Researcher: The target is a peptide carrier protein from Streptomyces: MSVPASVPASVPSAGPAAAQHTEHSVESLSGWLADRIALYLKRSPAEIVPSVPLAEYGLDSVAALSLCGDIEEDFDLVLEPTVAWDYPTVDALAGHLVEELRALARDAR

The starting design is a 78-residue minibinder: SKQEYLRKIVQIKKEIVSALIEAEEAGEFGYENVKKLLYSLYEKQKGNLSEDVRKDFLKIIEVFLEQFKKDLEAEASQ

This is the structural model for those sequences.
Amino acid sequence: MSVPASVPASVPSAGPAAAQHTEHSVESLSGWLADRIALYLKRSPAEIVPSVPLAEYGLDSVAALSLCGDIEEDFDLVLEPTVAWDYPTVDALAGHLVEELRALARDAR
Amino acid sequence: SKQEYLRKIVQIKKEIVSALIEAEEAGEFGYENVKKLLYSLYEKQKGNLSEDVRKDFLKIIEVFLEQFKKDLEAEASQ
């Protein structure tokens, strides 16, 4: 519970400055997913609870398939063809995507 | 290669979504029309696809149709 009342402007950034495009966390992917899903549903991203199955928001089968394609395209990922049905919440899908991106980074070595 | 395989799967998903949107706009979005549409896309392409891609193309179609049928049945029960 520290109060960040006087953090210097030179607080060190973790990692290289050029890595922001490829840096992904469960939090950042959850945010991206919520934003994209909210667009499909014409809702605010704040309405998307990460632990609620996407079908409960009315995300239909066409939108689910489209979301998988958007993920693969935006993140240069290769996903199992059933991923939207295997990981049906923002939390589950974001966790899976982090693992896929980590595996991709190892293979690019 | 794994990258070529997965790039092809992404392309197939986009083609399926595009065809579904066109069928919906045309008012031809009944279960039997959609089923015929998706398997015709598979039949047109299967000779140019590797075995792994063909298998997963069929799995995508089967999983989608099962969910789509549930969506339609839920609406008919309103």
């Amino acid at each position: 519970m520290s109060v960040p009342a006087s953090v210097p402007a030179s607080v060190p950034s973790a990692g290289p400055a050029a890595a922001q495009h490829t840096e992904h966390s469960v939090e950042s992917l959850s945010g991206w997913l919520a934003d994209r899903i909210a667009l499909y549903l014409k809702r605010s991203p704040a309405e998307i609870v990460p632990s609620v199955p996407l079908a409960e928001y009315g995300l239909d089968s066409v939108a689910a398939l489209s979301l998988c394609g958007d993920i693969e395209e935006d993140f240069d990922l290769v996903l199992e063809p059933t991923v939207a049905w295997d990981y049906p919440t923002v939390d589950a899908l974001a966790g899976h995507l982090v693992e896929e991106l980590r595996a991709l980074a190892r293979d690019a070595r | 290669s794994k990258q070529e395989y997965l790039r092809k799967i992404v392309q197939i998903k986009k083609e399926i979504v595009s065809a579904l949107i066109e069928a919906e706009e045309a008012g031809e979005f009944g279960y039997e029309n959609v089923k015929k549409l998706l398997y015709s896309l598979y039949e047109k392409q299967k000779g140019n696809l590797s075995e792994d891609v063909r298998k997963d193309f069929l799995k995508i179609i089967e999983v989608f149709l099962e969910q789509f049928k549930k969506d339609l049945e839920a609406e008919a029960s309103q």

Where do they meet?

Modeller: Binder helix 1 lies across target V62, L65, V78 and the acidic pair E72 and E73, while helix 3 meets target S61, P81 and W85. All structures and outcomes here are computed, with no experimental confirmation.

Researcher: The first round changes D to R at binder position 71, where the aspartate hydrogen-bonds to target S61. If built, would this variant bind better than the start?

Modeller: Probably not; it is predicted to fall far short, with no reliable bound arrangement. Arginine may be too long to replace that bond. The start remains the template, our best design so far.

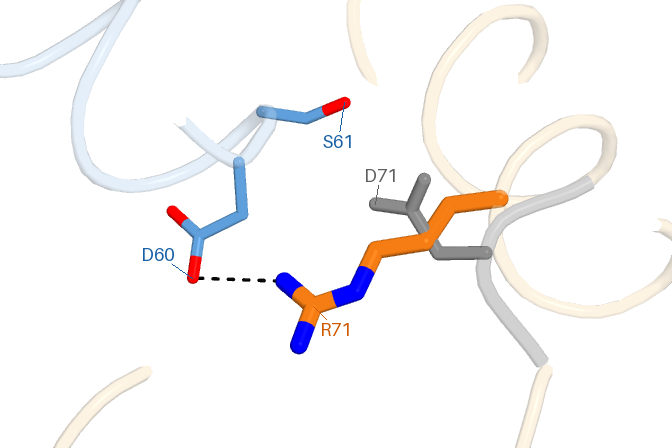
D to R at position 71, with the old side chain gray, the new one orange, and target D60 and S61 blue. Each close-up shows one of several predicted models, with close polar atoms joined by dashes; the text follows the consensus of the predictions, so the two can differ.

Researcher: Can L to Y at position 6, with D to H at 71, be regarded as beneficial? The old residues touch target V78 and S61, respectively.

Modeller: No, the pair is predicted to be severely detrimental, and no convincing complex emerges. Losing the aspartate could explain it, but the tyrosine may contribute.

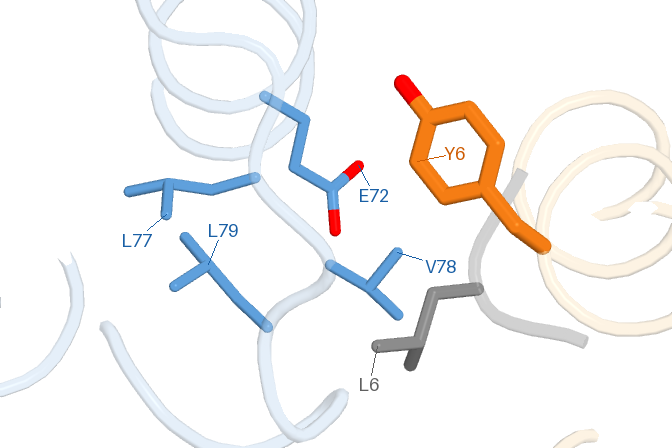
L to Y at position 6, beside target E72, L77, V78 and L79.

Researcher: Binder D56 only grazes target P81. Tell me whether D to K at position 56 affects binding.

Modeller: It seems to: predicted binding improves. The lysine rests against target P81 and hydrogen-bonds to the L79 backbone, while binder Y5 and V10 gain contacts with target V78 and E73. Removing a negative charge probably also suits this acidic surface. K56 enters the template.

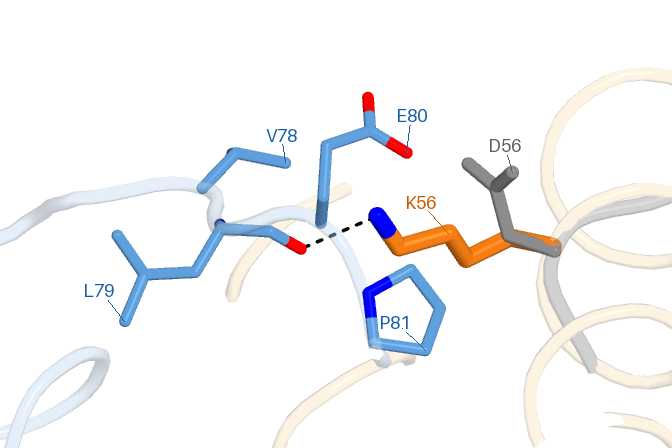
D to K at position 56 near target L79, E80 and P81, with the old binder overlaid on the new pose.

Researcher: Rate K to D at position 13. The lysine touches target L65 and forms a salt bridge with E72.

Modeller: Very harmful, most likely; the modelled binder has no dependable placement. Aspartate presumably turns attraction to target E72 into repulsion.

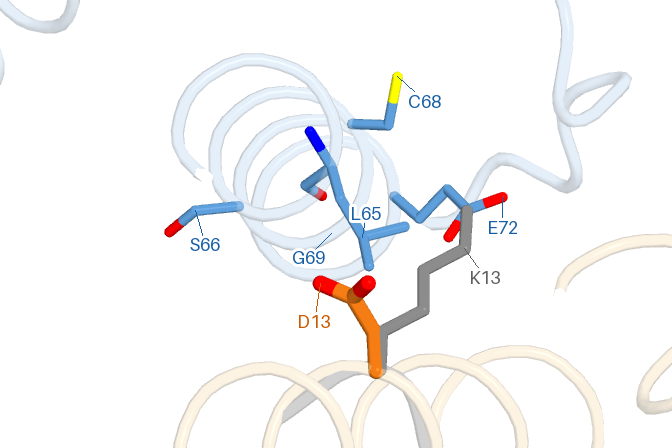
K to D at position 13, overlaid on the earlier pose near target L65 and E72.

Researcher: Judge I to F at position 16 with F to S at 68. Binder I16 touches target L65, and the backbone of binder F68 hydrogen-bonds to target S61. Does binding drop?

Modeller: Yes, predicted binding drops sharply. F16 still meets target L65, but S68 hardly reaches target S61, and binder Y5, K56 and D71 lose contacts. Either substitution could be unsettling the fit.

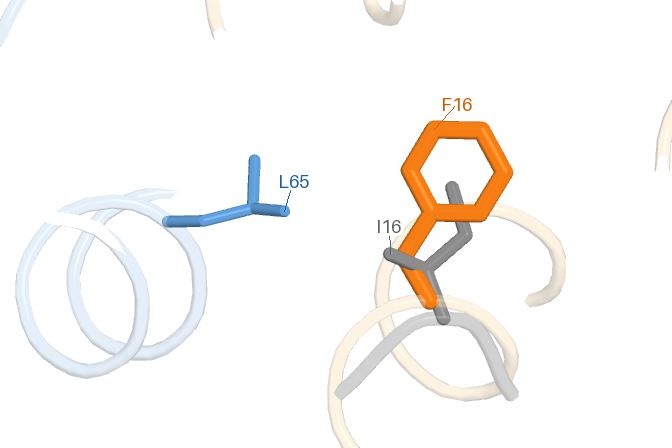
I to F at position 16, beside target L65.

Researcher: What does F to Y at position 68 do to affinity, given that backbone bond to target S61?

Modeller: It greatly lowers predicted affinity. Tyrosine only brushes target S61, so even an added hydroxyl may displace the binder's backbone.

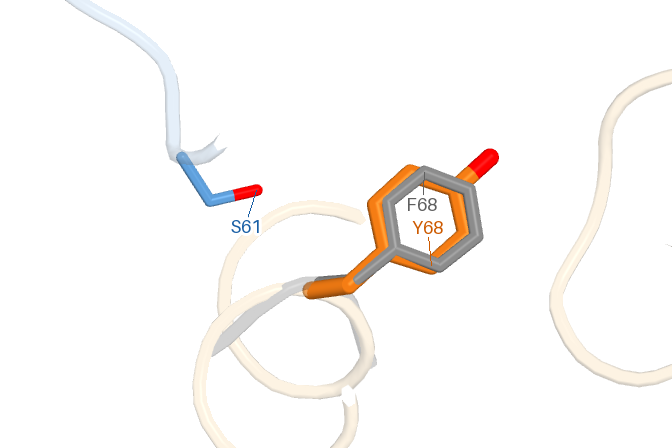
F to Y at position 68, beside target S61.

Researcher: Binder Q67 lies against target W85 and hydrogen-bonds to it, while its backbone bonds to target S61. Would Q to H at position 67 beat the template?

Modeller: Most likely, yes; predicted binding improves, and H67 is carried forward. Histidine keeps the backbone bond and the packing, and its flat ring may fit the tryptophan better.

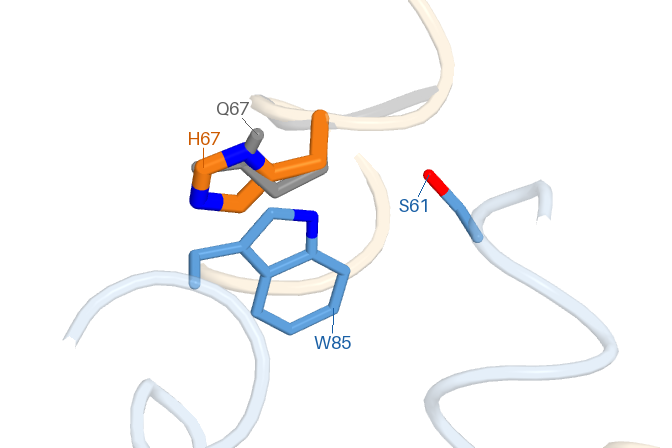
Q to H at position 67, with target S61 and W85.

Researcher: Binder F68 still bonds to target S61. Is F to S at position 68 beneficial alone?

Modeller: No, it is predicted to be strongly detrimental. Serine loses the bond, suggesting that the phenyl ring helps hold the backbone in place.

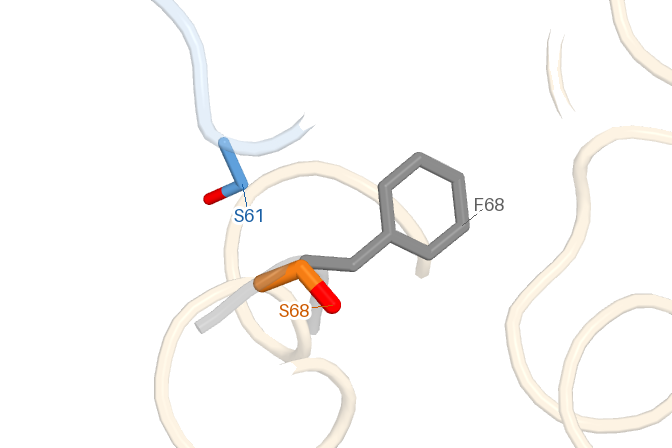
F to S at position 68, beside target S61.

Researcher: Does I to N at position 9, with F to L at 68, affect binding? The isoleucine skims target E72, and the phenylalanine has its bond to target S61.

Modeller: It seems to: modelled binding weakens greatly. N9 hydrogen-bonds to target E72, but L68 loses the backbone bond. Other contacts shift, bringing binder E24 near the like-charged target D60. Losing phenylalanine is a plausible cause, though this round doesn't isolate it.

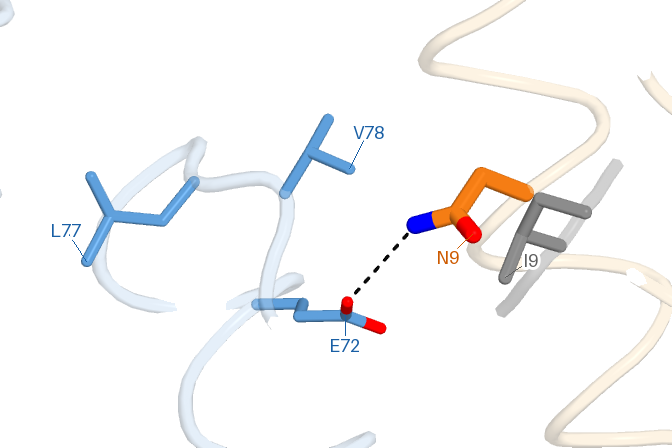
I to N at position 9, near target E72, L77 and V78.

Researcher: Rate D to S at position 71. The aspartate hydrogen-bonds to both the backbone and side chain of target S61.

Modeller: Very harmful, the prediction says. Serine makes no lasting target contact, and binder H67 loses its bond to target S61. Serine is probably too short to anchor this end.

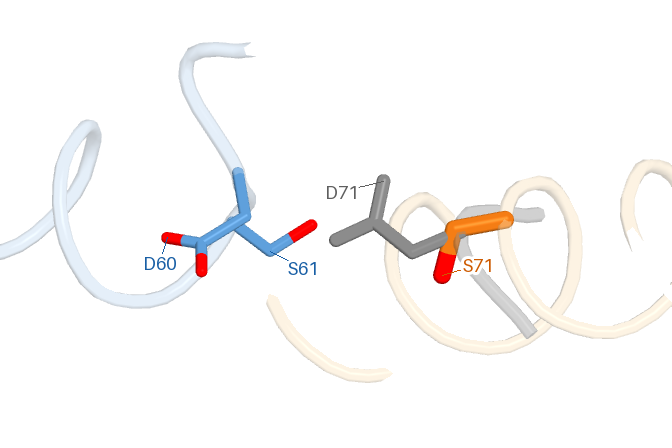
D to S at position 71, near target D60 and S61.

Researcher: Judge K to R at position 2 with K to Q at 56. K2 has no stable target contact, while K56 holds target L79 and P81. Does binding drop?

Modeller: No, predicted binding climbs, and both join the template. R2 forms a salt bridge with target D76, hydrogen-bonds to its backbone and touches target L104. Q56 makes only glancing contact, but binder K59 gains a salt bridge with target E80. The new charge pairs may explain the gain, though neither substitution can be credited alone.

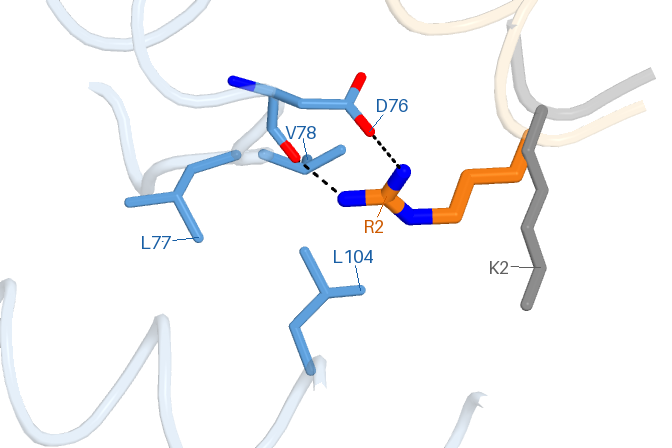
K to R at position 2, near target D76 and L104.

Researcher: What does K to L at position 59, with D to N at 71, do to affinity? The lysine contacts target E80 and P81, the aspartate target D60 and S61.

Modeller: It lowers predicted affinity. L59 still touches target P81 but loses the salt bridge. N71 keeps its bonds to target S61, while binder H67 and F68 lose theirs. Either missing charge could matter.

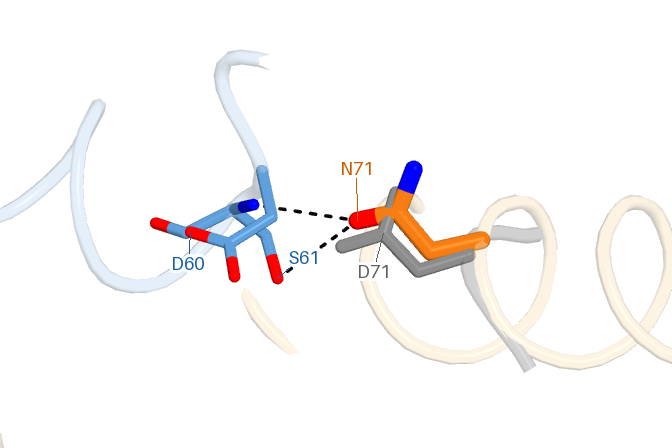
D to N at position 71, near target D60 and S61.

Researcher: Binder I9 scarcely meets target E72. Would I to R at position 9 beat the template?

Modeller: Probably not; they are predicted to be about even, so I9 stays. Arginine pairs with target E72, touches V78 and hydrogen-bonds to the L79 backbone. However, binder R2 loses its salt bridge and packing, which may cancel the gains.

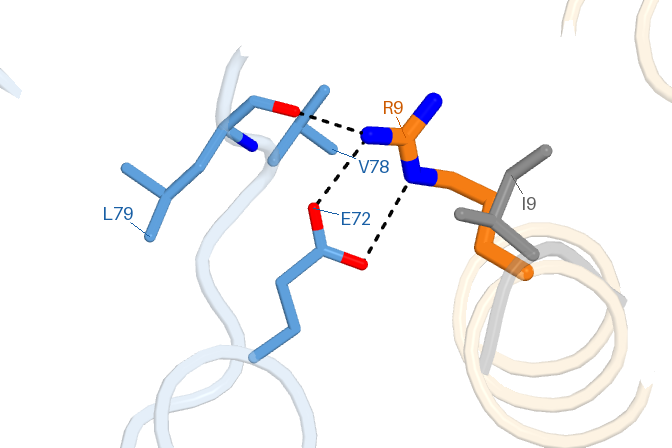
I to R at position 9, with target E72, V78 and L79.

Researcher: Binder L6 nestles against target E72, D76, L77 and V78. Can L to N at position 6 be considered beneficial?

Modeller: No, it is predicted to be inconsequential, and L6 stays. Asparagine hydrogen-bonds to the backbones of target E72 and L77, perhaps compensating for the lost packing.

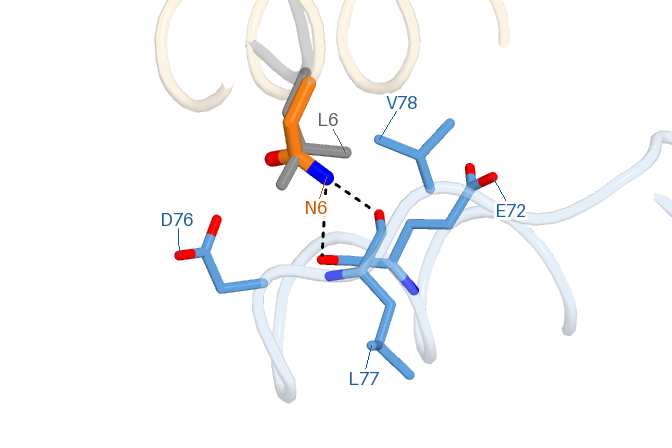
L to N at position 6, among target E72, D76, L77 and V78.

Researcher: Binder I60 sits against target P81. Tell me whether I to M at position 60 affects binding.

Modeller: It seems to: predicted binding weakens. Methionine keeps that contact, but binder H67 loses a hydrogen bond it makes to target W85 in the current template. The local contacts don't explain why.

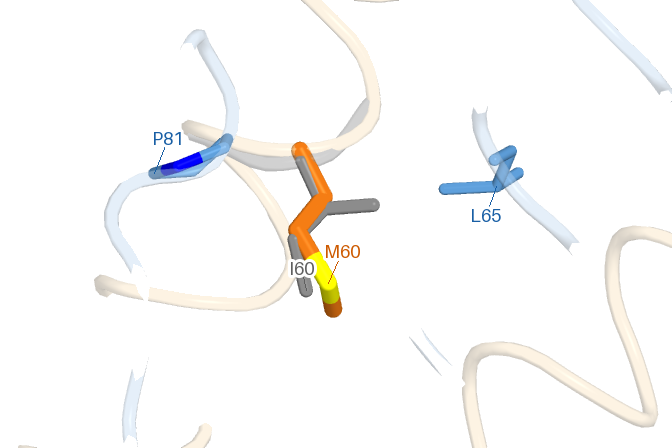
I to M at position 60, near target L65 and P81.

Researcher: Rate K to R at position 59 with F to R at 64. The lysine contacts target E80 and P81, and the phenylalanine covers target S61 and V62.

Modeller: Very harmful, most likely, with no credible complex predicted. Burying a charge against target V62 is a plausible cause, though the substitutions aren't separated.

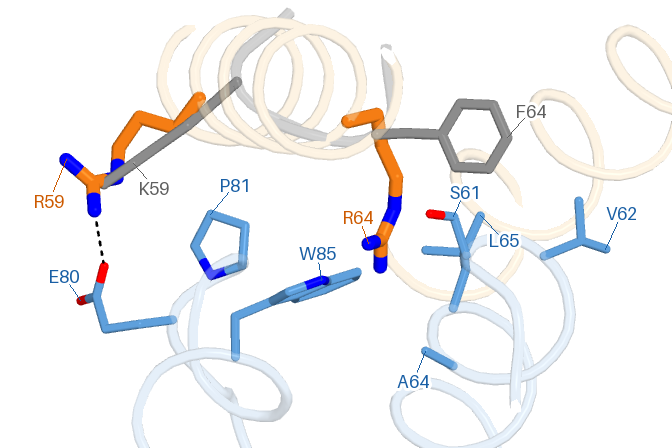
F to R at position 64 and K to R at 59, near target S61, V62, E80 and P81.

Researcher: Which design is best overall?

Modeller: The template carrying R2, Q56 and H67, predicted to bind far better than the start: SRQEYLRKIVQIKKEIVSALIEAEEAGEFGYENVKKLLYSLYEKQKGNLSEDVRKQFLKIIEVFLEHFKKDLEAEASQ

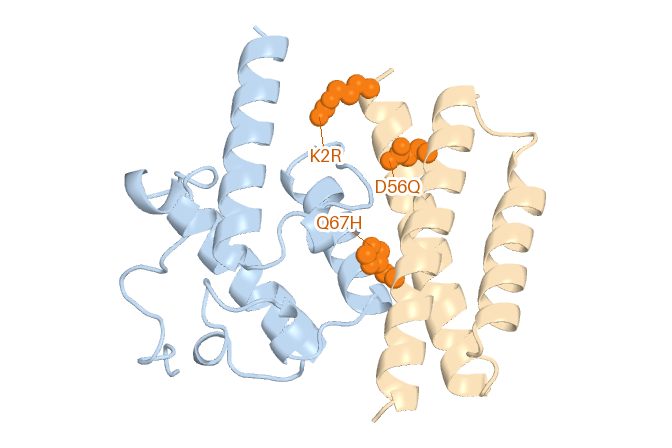
The final complex, with the target pale blue, the binder pale orange and side chains that differ from the start as orange spheres.

Researcher: What does this target want from a binder?

Modeller: The predictions favor a nonpolar center bordered by positive charges. Binder I16, V17, L20 and F64 cover target V62 and L65, while binder I60, V63 and H67 cover target P81 and W85. Around them, binder R2, K13, K14 and K59 pair with target D76, E72, E73 and E80, respectively. At target S61, they favor aspartate at binder position 71 and phenylalanine at 68, since every variant replacing either ranks lower.

Binder positions 6 and 9 tolerate asparagine and arginine, respectively, without predicted gain. The predictions argue against an acid at 13, methionine at 60 and, less certainly, a charge at 64.